Tuning a nanobody against a Leptospira Cache domain

The starting design is a nanobody modelled against a Cache domain protein from Leptospira, where it sits mostly on loops.

Target: MDLQLYVVDERGIVIYDSEGIRKGLDYSKKNDVYLTLQGKYGARSSPLTISESDKGLFIAAPIRKNGKIIGAVTVIKPKKV

Starting nanobody: EVQLVESGGGLVQPGGSLRLSCAASGYTFSNFLVGWYRQAPGKGREFVAAINPFGITNYADSVKGRFTISRDNSKNTVYLQMNSLRAEDTAVYYCAADDQSSPDYYYWGQGTQVTVSS

Numbering is sequential along each chain. CDR2 covers the target's Glu19 to Leu25, CDR3 runs past its Asp26 to Asn31, and CDR3 and the framework together meet its Ser46 to Ile50. All structures and effects on binding here come from computation, with nothing measured. Each candidate is built on and compared with the best design so far, called the template, and substitutions always refer to the nanobody.

The first candidate changes Tyr105 to Ser in CDR3, where the tyrosine only grazes the target's Lys30. Computed binding is essentially unchanged, so the template stays. Serine grazes the same lysine, suggesting that the ring contributes little.

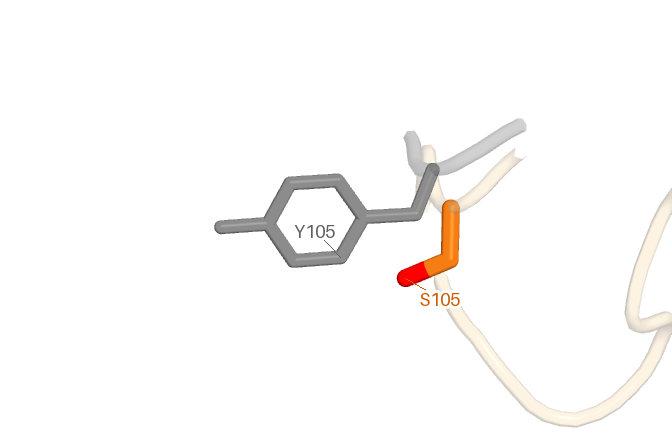
Tyr105 to Ser, with no target residue near enough to draw; close-ups show old side chains in gray, new ones in orange and target residues in blue. Here and below, any dashes link polar atoms that lie close in one sampled model; the description keeps to bonds found in a majority of the models.

Next come Leu33 to Lys, Pro53 to Asn and Pro103 to Ala. Leu33 and Pro53 rest on the target's Ile21 and Leu25, respectively, while Pro103 shares a backbone hydrogen bond with its Asn31. Computed binding goes down sharply, and no reliable pose emerges. Polar groups against two hydrophobic side chains could be responsible, though no substitution is isolated.

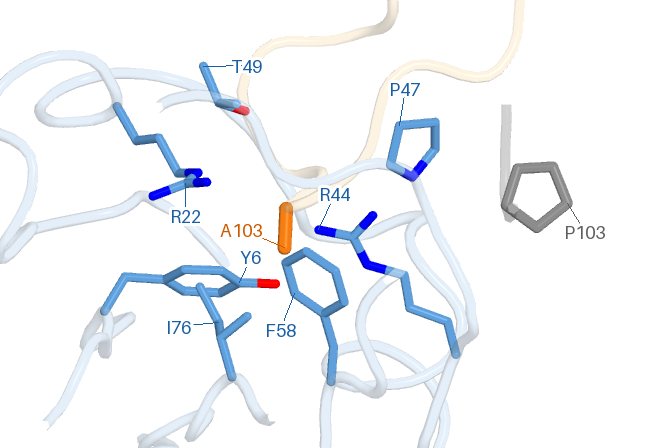
Pro103 to Ala, overlaid on the earlier pose, with target residues including Arg44, Pro47 and Thr49.

Another candidate combines Pro53 to Ala, Pro103 to Ser and Tyr106 to Asp. Besides the two proline contacts, this involves Tyr106 lying against the target's Pro47. It is predicted to bind more weakly. Its placement is uncertain, so lost nonpolar packing is only a guess.

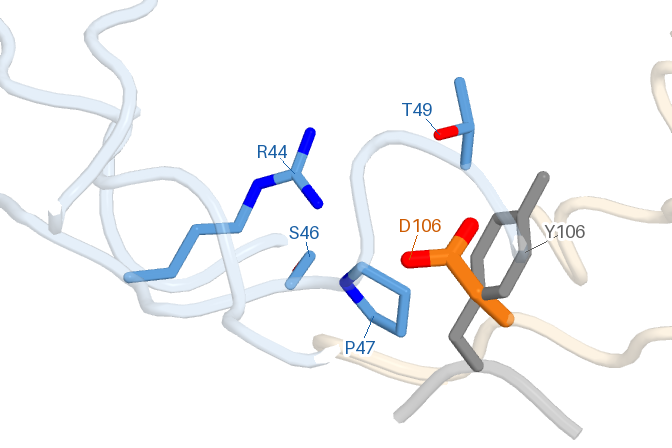
Tyr106 to Asp beside the target's Arg44, Ser46, Pro47 and Thr49.

Ala50 to Trp and Ser101 to Tyr enlarge residues that just brush the target's Ile21 and Lys29, and Pro103 to Met accompanies them. The set is computed to be strongly unfavorable. The model cannot settle on a pose; perhaps there is no room for the added bulk.

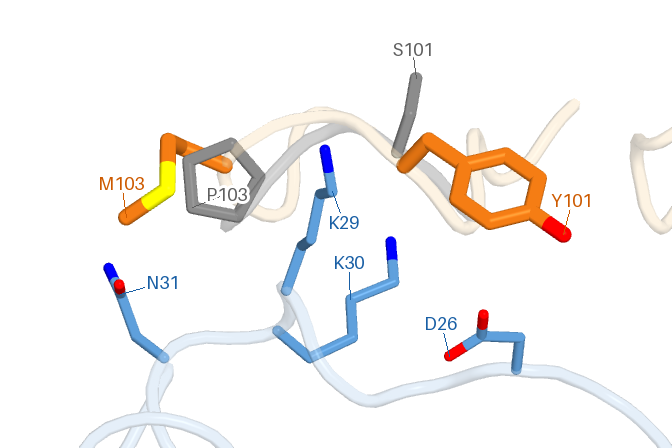
Pro103 to Met and Ser101 to Tyr, overlaid on the earlier pose, near the target's Asp26, Lys29, Lys30 and Asn31.

Pro53 to His and Tyr106 to Phe revisit the contacts with the target's Leu25 and Pro47, alongside Asp99 to Glu, whose backbone hydrogen-bonds to the target's Lys30. Computed binding goes down. With no dependable pose, the cause stays open.

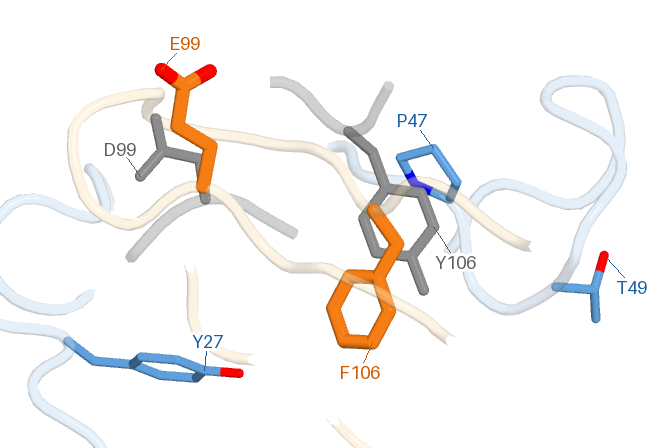
Tyr106 to Phe and Asp99 to Glu with the target's Tyr27, Pro47 and Thr49.

Asn52 to Met alters a CDR2 residue that both lies against the target's Ile21 and hydrogen-bonds to its backbone. This candidate is predicted to bind much more weakly and cannot be placed with confidence. Methionine cannot replace the amide's hydrogen bond, which probably helps position the loop.

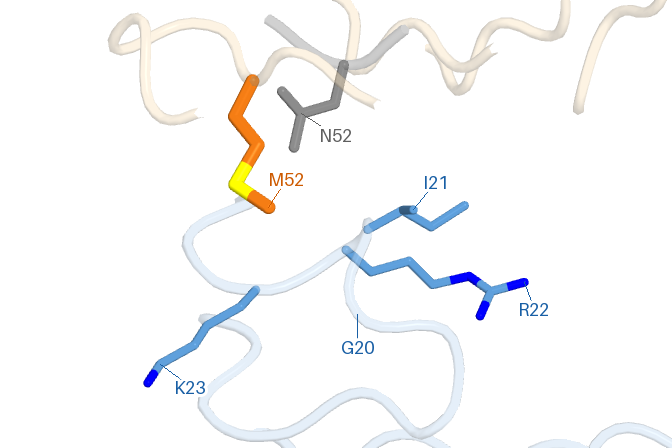
Asn52 to Met near the target's Gly20, Ile21, Arg22 and Lys23.

Tyr106 to Val puts a small branched side chain where the ring meets the target's Pro47. Computed binding goes up, and this becomes the template. Valine keeps that contact, and the nanobody's Asp104 now reaches the target's Arg44. A compact hydrophobic group may let CDR3 settle more comfortably.

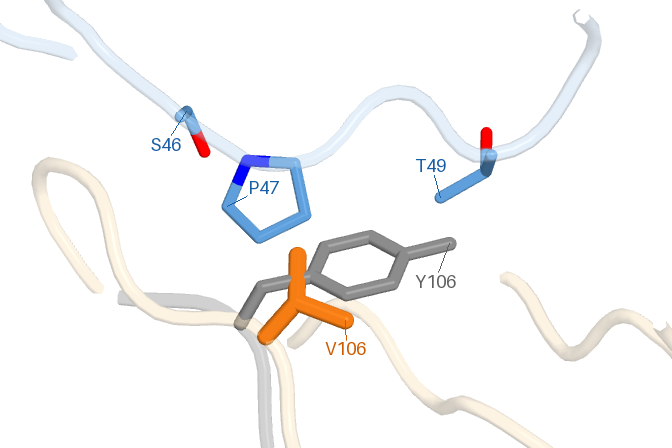
Tyr106 to Val beside the target's Ser46, Pro47 and Thr49.

Phe54 to Leu is then paired with Asp98 to Tyr. Phe54 covers the target's Gly24 and Leu25, and Asp98 forms a salt bridge with its Lys30. Computed binding goes down steeply. Leucine reaches only Gly24, tyrosine skims the target's Thr49 and Ile50, and the nanobody shifts, also breaking the salt bridge between its Arg45 and the target's Asp54. Lost charge pairing and lost packing could both contribute.

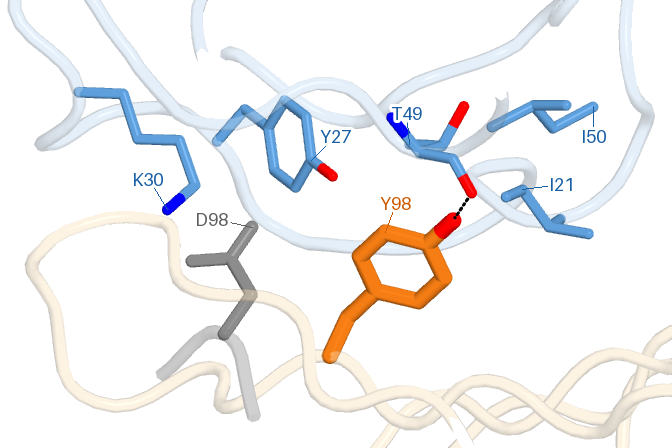
Asp98 to Tyr among the target's Ile21, Tyr27, Lys30, Thr49 and Ile50.

Asp104 to Leu replaces the CDR3 acid lying against the target's Arg44. The substitution is computed to be very unfavorable. Leucine sits against the target's Asn31 instead, and the pose moves, costing the framework's Tyr37, Arg45 and Phe47 their respective contacts with the target's Thr49, Asp54 and Ile50. An acid presumably suits the nearby arginine better and helps orient the nanobody.

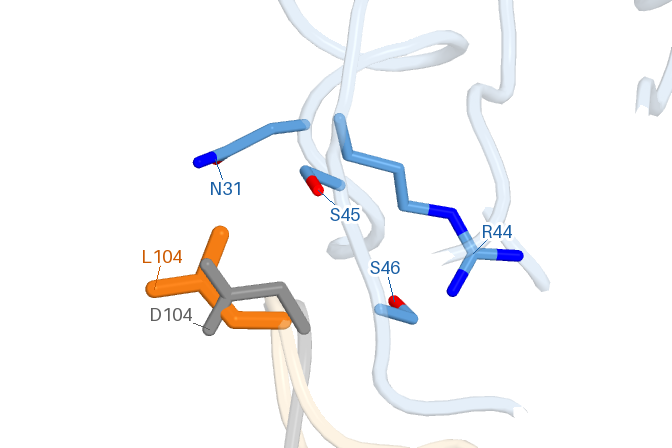
Asp104 to Leu near the target's Asn31, Arg44, Ser45 and Ser46.

Asp99 to Glu returns, now with Pro103 to Arg, at positions that bond through their backbones to the target's Lys30 and Asn31. The pair is predicted to bind more weakly. Yet glutamate keeps its bond, and arginine bonds to both target residues. The contacts do not explain the decline, although losing proline's rigidity might.

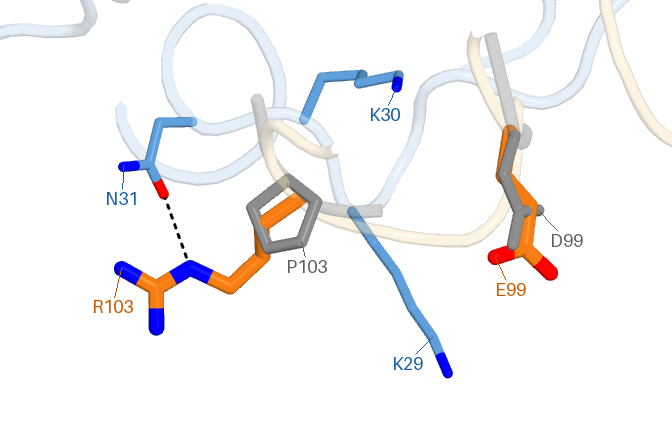
Pro103 to Arg and Asp99 to Glu near the target's Lys29, Lys30 and Asn31.

Phe54 to Leu is also tried alone, replacing the ring over the target's Gly24 and Leu25. Computed binding goes down. Leucine leaves both and merely grazes the target's Lys23, so a broad, flat side chain seems to cover this loop better. The drop is smaller than with Asp98 to Tyr included, implying that the Asp98 substitution added its own cost.

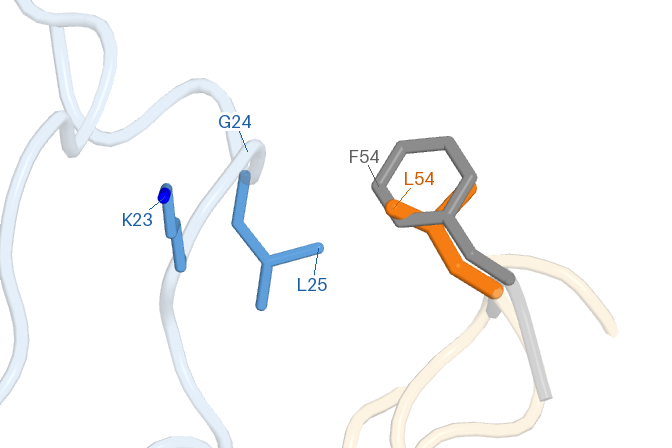
Phe54 to Leu beside the target's Lys23, Gly24 and Leu25.

The next candidate carries Ile56 to Thr, Asn58 to Leu and Tyr105 to Ser. Ile56 lightly touches the target's Gly20 and Ile21, Asn58 contacts Ile21 and hydrogen-bonds to the target's Glu19 backbone, and Tyr105 still grazes its Lys30. The combination is computed to be favorable, and all three enter the template. Threonine settles onto Ile21, while leucine spans the target's Ile21 and Ile50. Since Ser105 made no difference earlier, better CDR2 packing is the likely reason, though the two substitutions there cannot be separated.

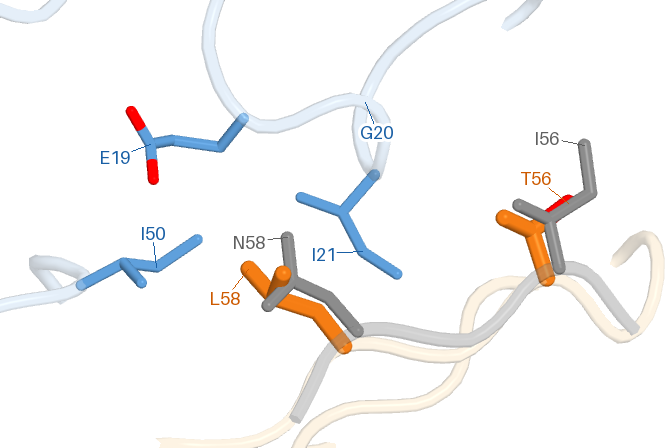
Asn58 to Leu and Ile56 to Thr with the target's Glu19, Gly20, Ile21 and Ile50.

Ile51 to Trp, Leu58 to Phe and Val106 to Trp all introduce rings. Ile51 barely reaches the target's Ile21, Leu58 spans its two isoleucines, and Val106 rests on its Pro47 and Leu48. This candidate is predicted to bind far more weakly. The pose shifts, with Trp51 making no lasting contact, Phe58 losing Ile50 and Trp106 losing Leu48. Together the rings are probably too bulky.

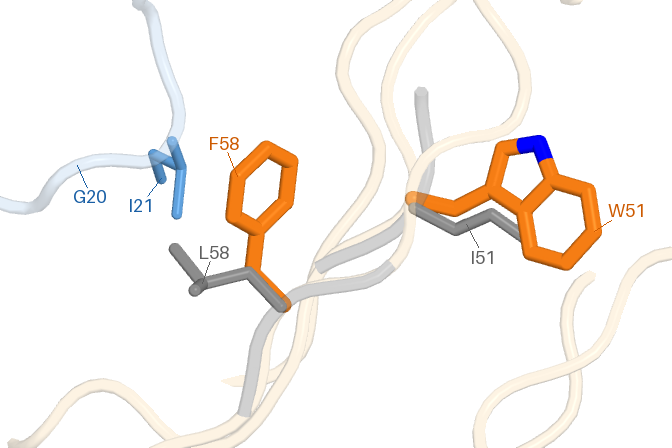
Leu58 to Phe and Ile51 to Trp near the target's Gly20 and Ile21, with the old nanobody overlaid on the new pose.

Thr56 to Ser and Leu58 to Arg change two residues resting on the target's Ile21, the leucine also touching its Ile50. Computed binding goes down. Arginine keeps both contacts and adds a salt bridge to the target's Glu19, but serine hardly touches Ile21. The new charge pair apparently cannot offset losing threonine's methyl group or bringing charge onto a hydrophobic patch.

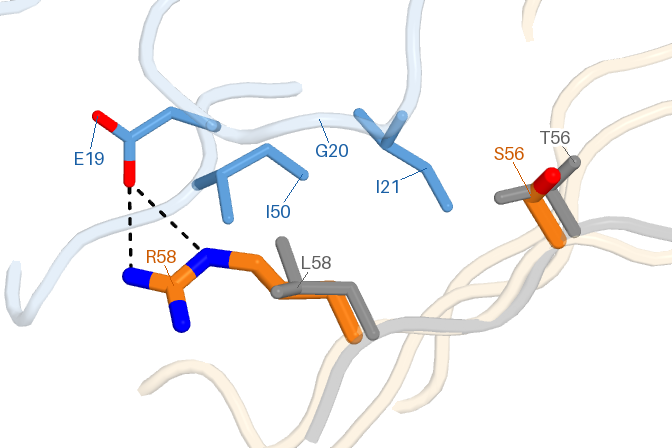
Leu58 to Arg and Thr56 to Ser with the target's Glu19, Gly20, Ile21 and Ile50.

Phe29 to Ile changes a CDR1 residue with no consistent target contact, and Asp99 to Lys reverses the charge at a position whose backbone bonds to the target's Lys30. The pair is predicted to bind more tightly and joins the template. Ile29 stays off the target and Lys99 keeps the backbone bond. The nanobody's Ser101 gains a hydrogen bond to the target's Asp26, while Pro103 loses its bond to the target's Asn31. The benefit may be indirect, through loop shape or overall charge, and cannot be assigned to either substitution.

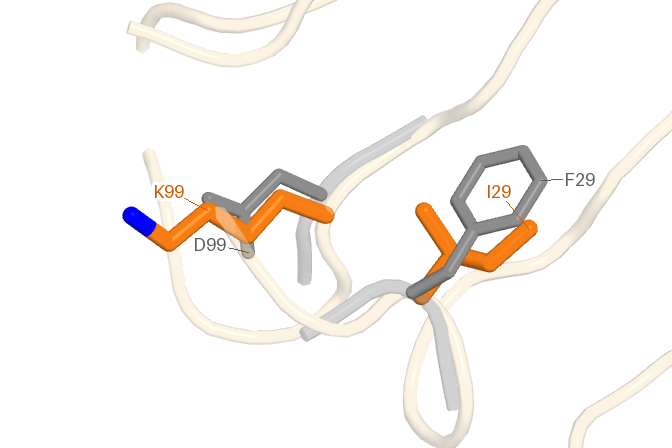
Asp99 to Lys and Phe29 to Ile, with no target residue near enough to draw.

Phe54 to Tyr, Pro103 to Ser and Val106 to Asp follow. Phe54 covers the target's Gly24 and Leu25, Pro103 now just brushes its Lys29 and Lys30, and Val106 rests on its Pro47 and Leu48. Computed binding goes down heavily. Tyr54 and Asp106 gain hydrogen bonds to the target's Gly24 backbone and Ser46, but let go of Leu25 and Leu48, and packing around its Ile21 thins. The polar contacts seem a poor trade for hydrophobic ones.

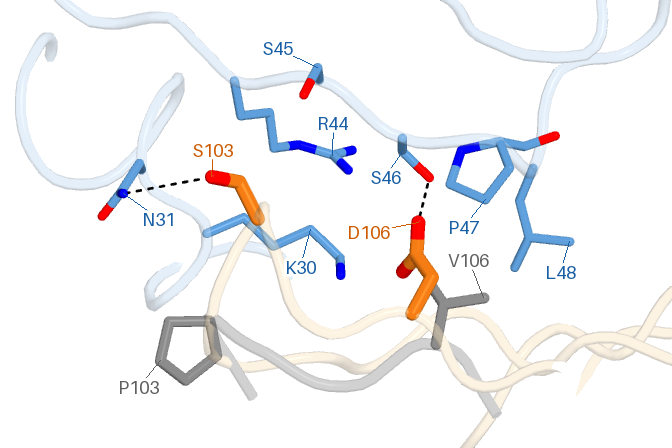
Val106 to Asp and Pro103 to Ser near the target's Asn31, Ser46, Pro47 and Leu48.

Leu58 to Tyr comes with Ser102 to Asn and Pro103 to Thr. Leu58 bridges the target's isoleucines, Ser102 bonds through its backbone to the target's Lys30, and Pro103 lies loosely nearby. The set is computed to be strongly unfavorable. No trustworthy pose is found, so crowding at position 58 and a disturbed CDR3 are both just possibilities.

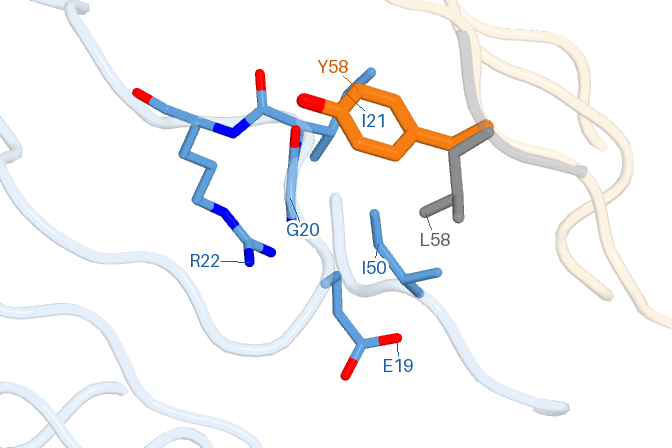
Leu58 to Tyr, overlaid on the earlier pose, near the target's Glu19, Ile21 and Ile50.

The best design overall carries Phe29 to Ile, Ile56 to Thr, Asn58 to Leu, Asp99 to Lys, Tyr105 to Ser and Tyr106 to Val. It is predicted to bind much more tightly than the start, with moderate confidence in the modelled interface.

Final nanobody: EVQLVESGGGLVQPGGSLRLSCAASGYTISNFLVGWYRQAPGKGREFVAAINPFGTTLYADSVKGRFTISRDNSKNTVYLQMNSLRAEDTAVYYCAADKQSSPDSVYWGQGTQVTVSS

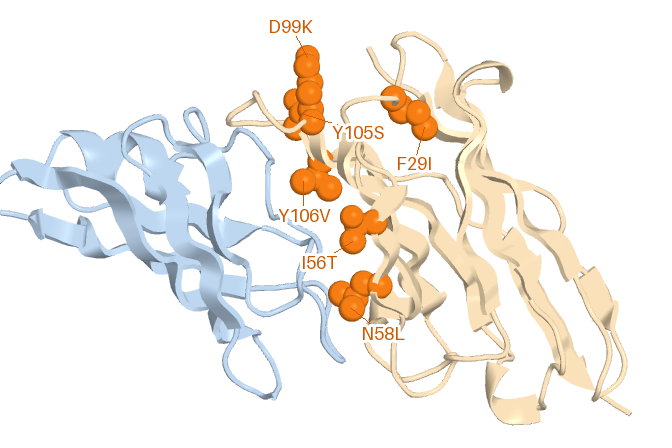
The final complex, with the target in pale blue, the nanobody in pale orange and substituted side chains as orange spheres.

The predictions favor close packing around the target's Ile21, supplied by the nanobody's Leu33, Ala50, Thr56 and Leu58, with Asn52 bonding to the target backbone. They favor Pro53 and the Phe54 ring over the target's Gly24 and Leu25, and a compact hydrophobic residue at 106, beside Trp108, against its Pro47 and Leu48. The framework's Tyr37, Arg45 and Phe47 hold the target's Leu48 to Asp54 stretch. In CDR3, the predictions favor acids at 98, opposite the target's Lys30, and at 104, although Asp104 has no firm contact in the final model.

They argue against extra bulk at 50, 58 and 106, and against trading hydrophobic packing for new polar bonds, though that evidence comes from combined substitutions. Pro103 is likewise never replaced alone, but computed binding goes down in every candidate that lacks it, so keeping it is the cautious choice.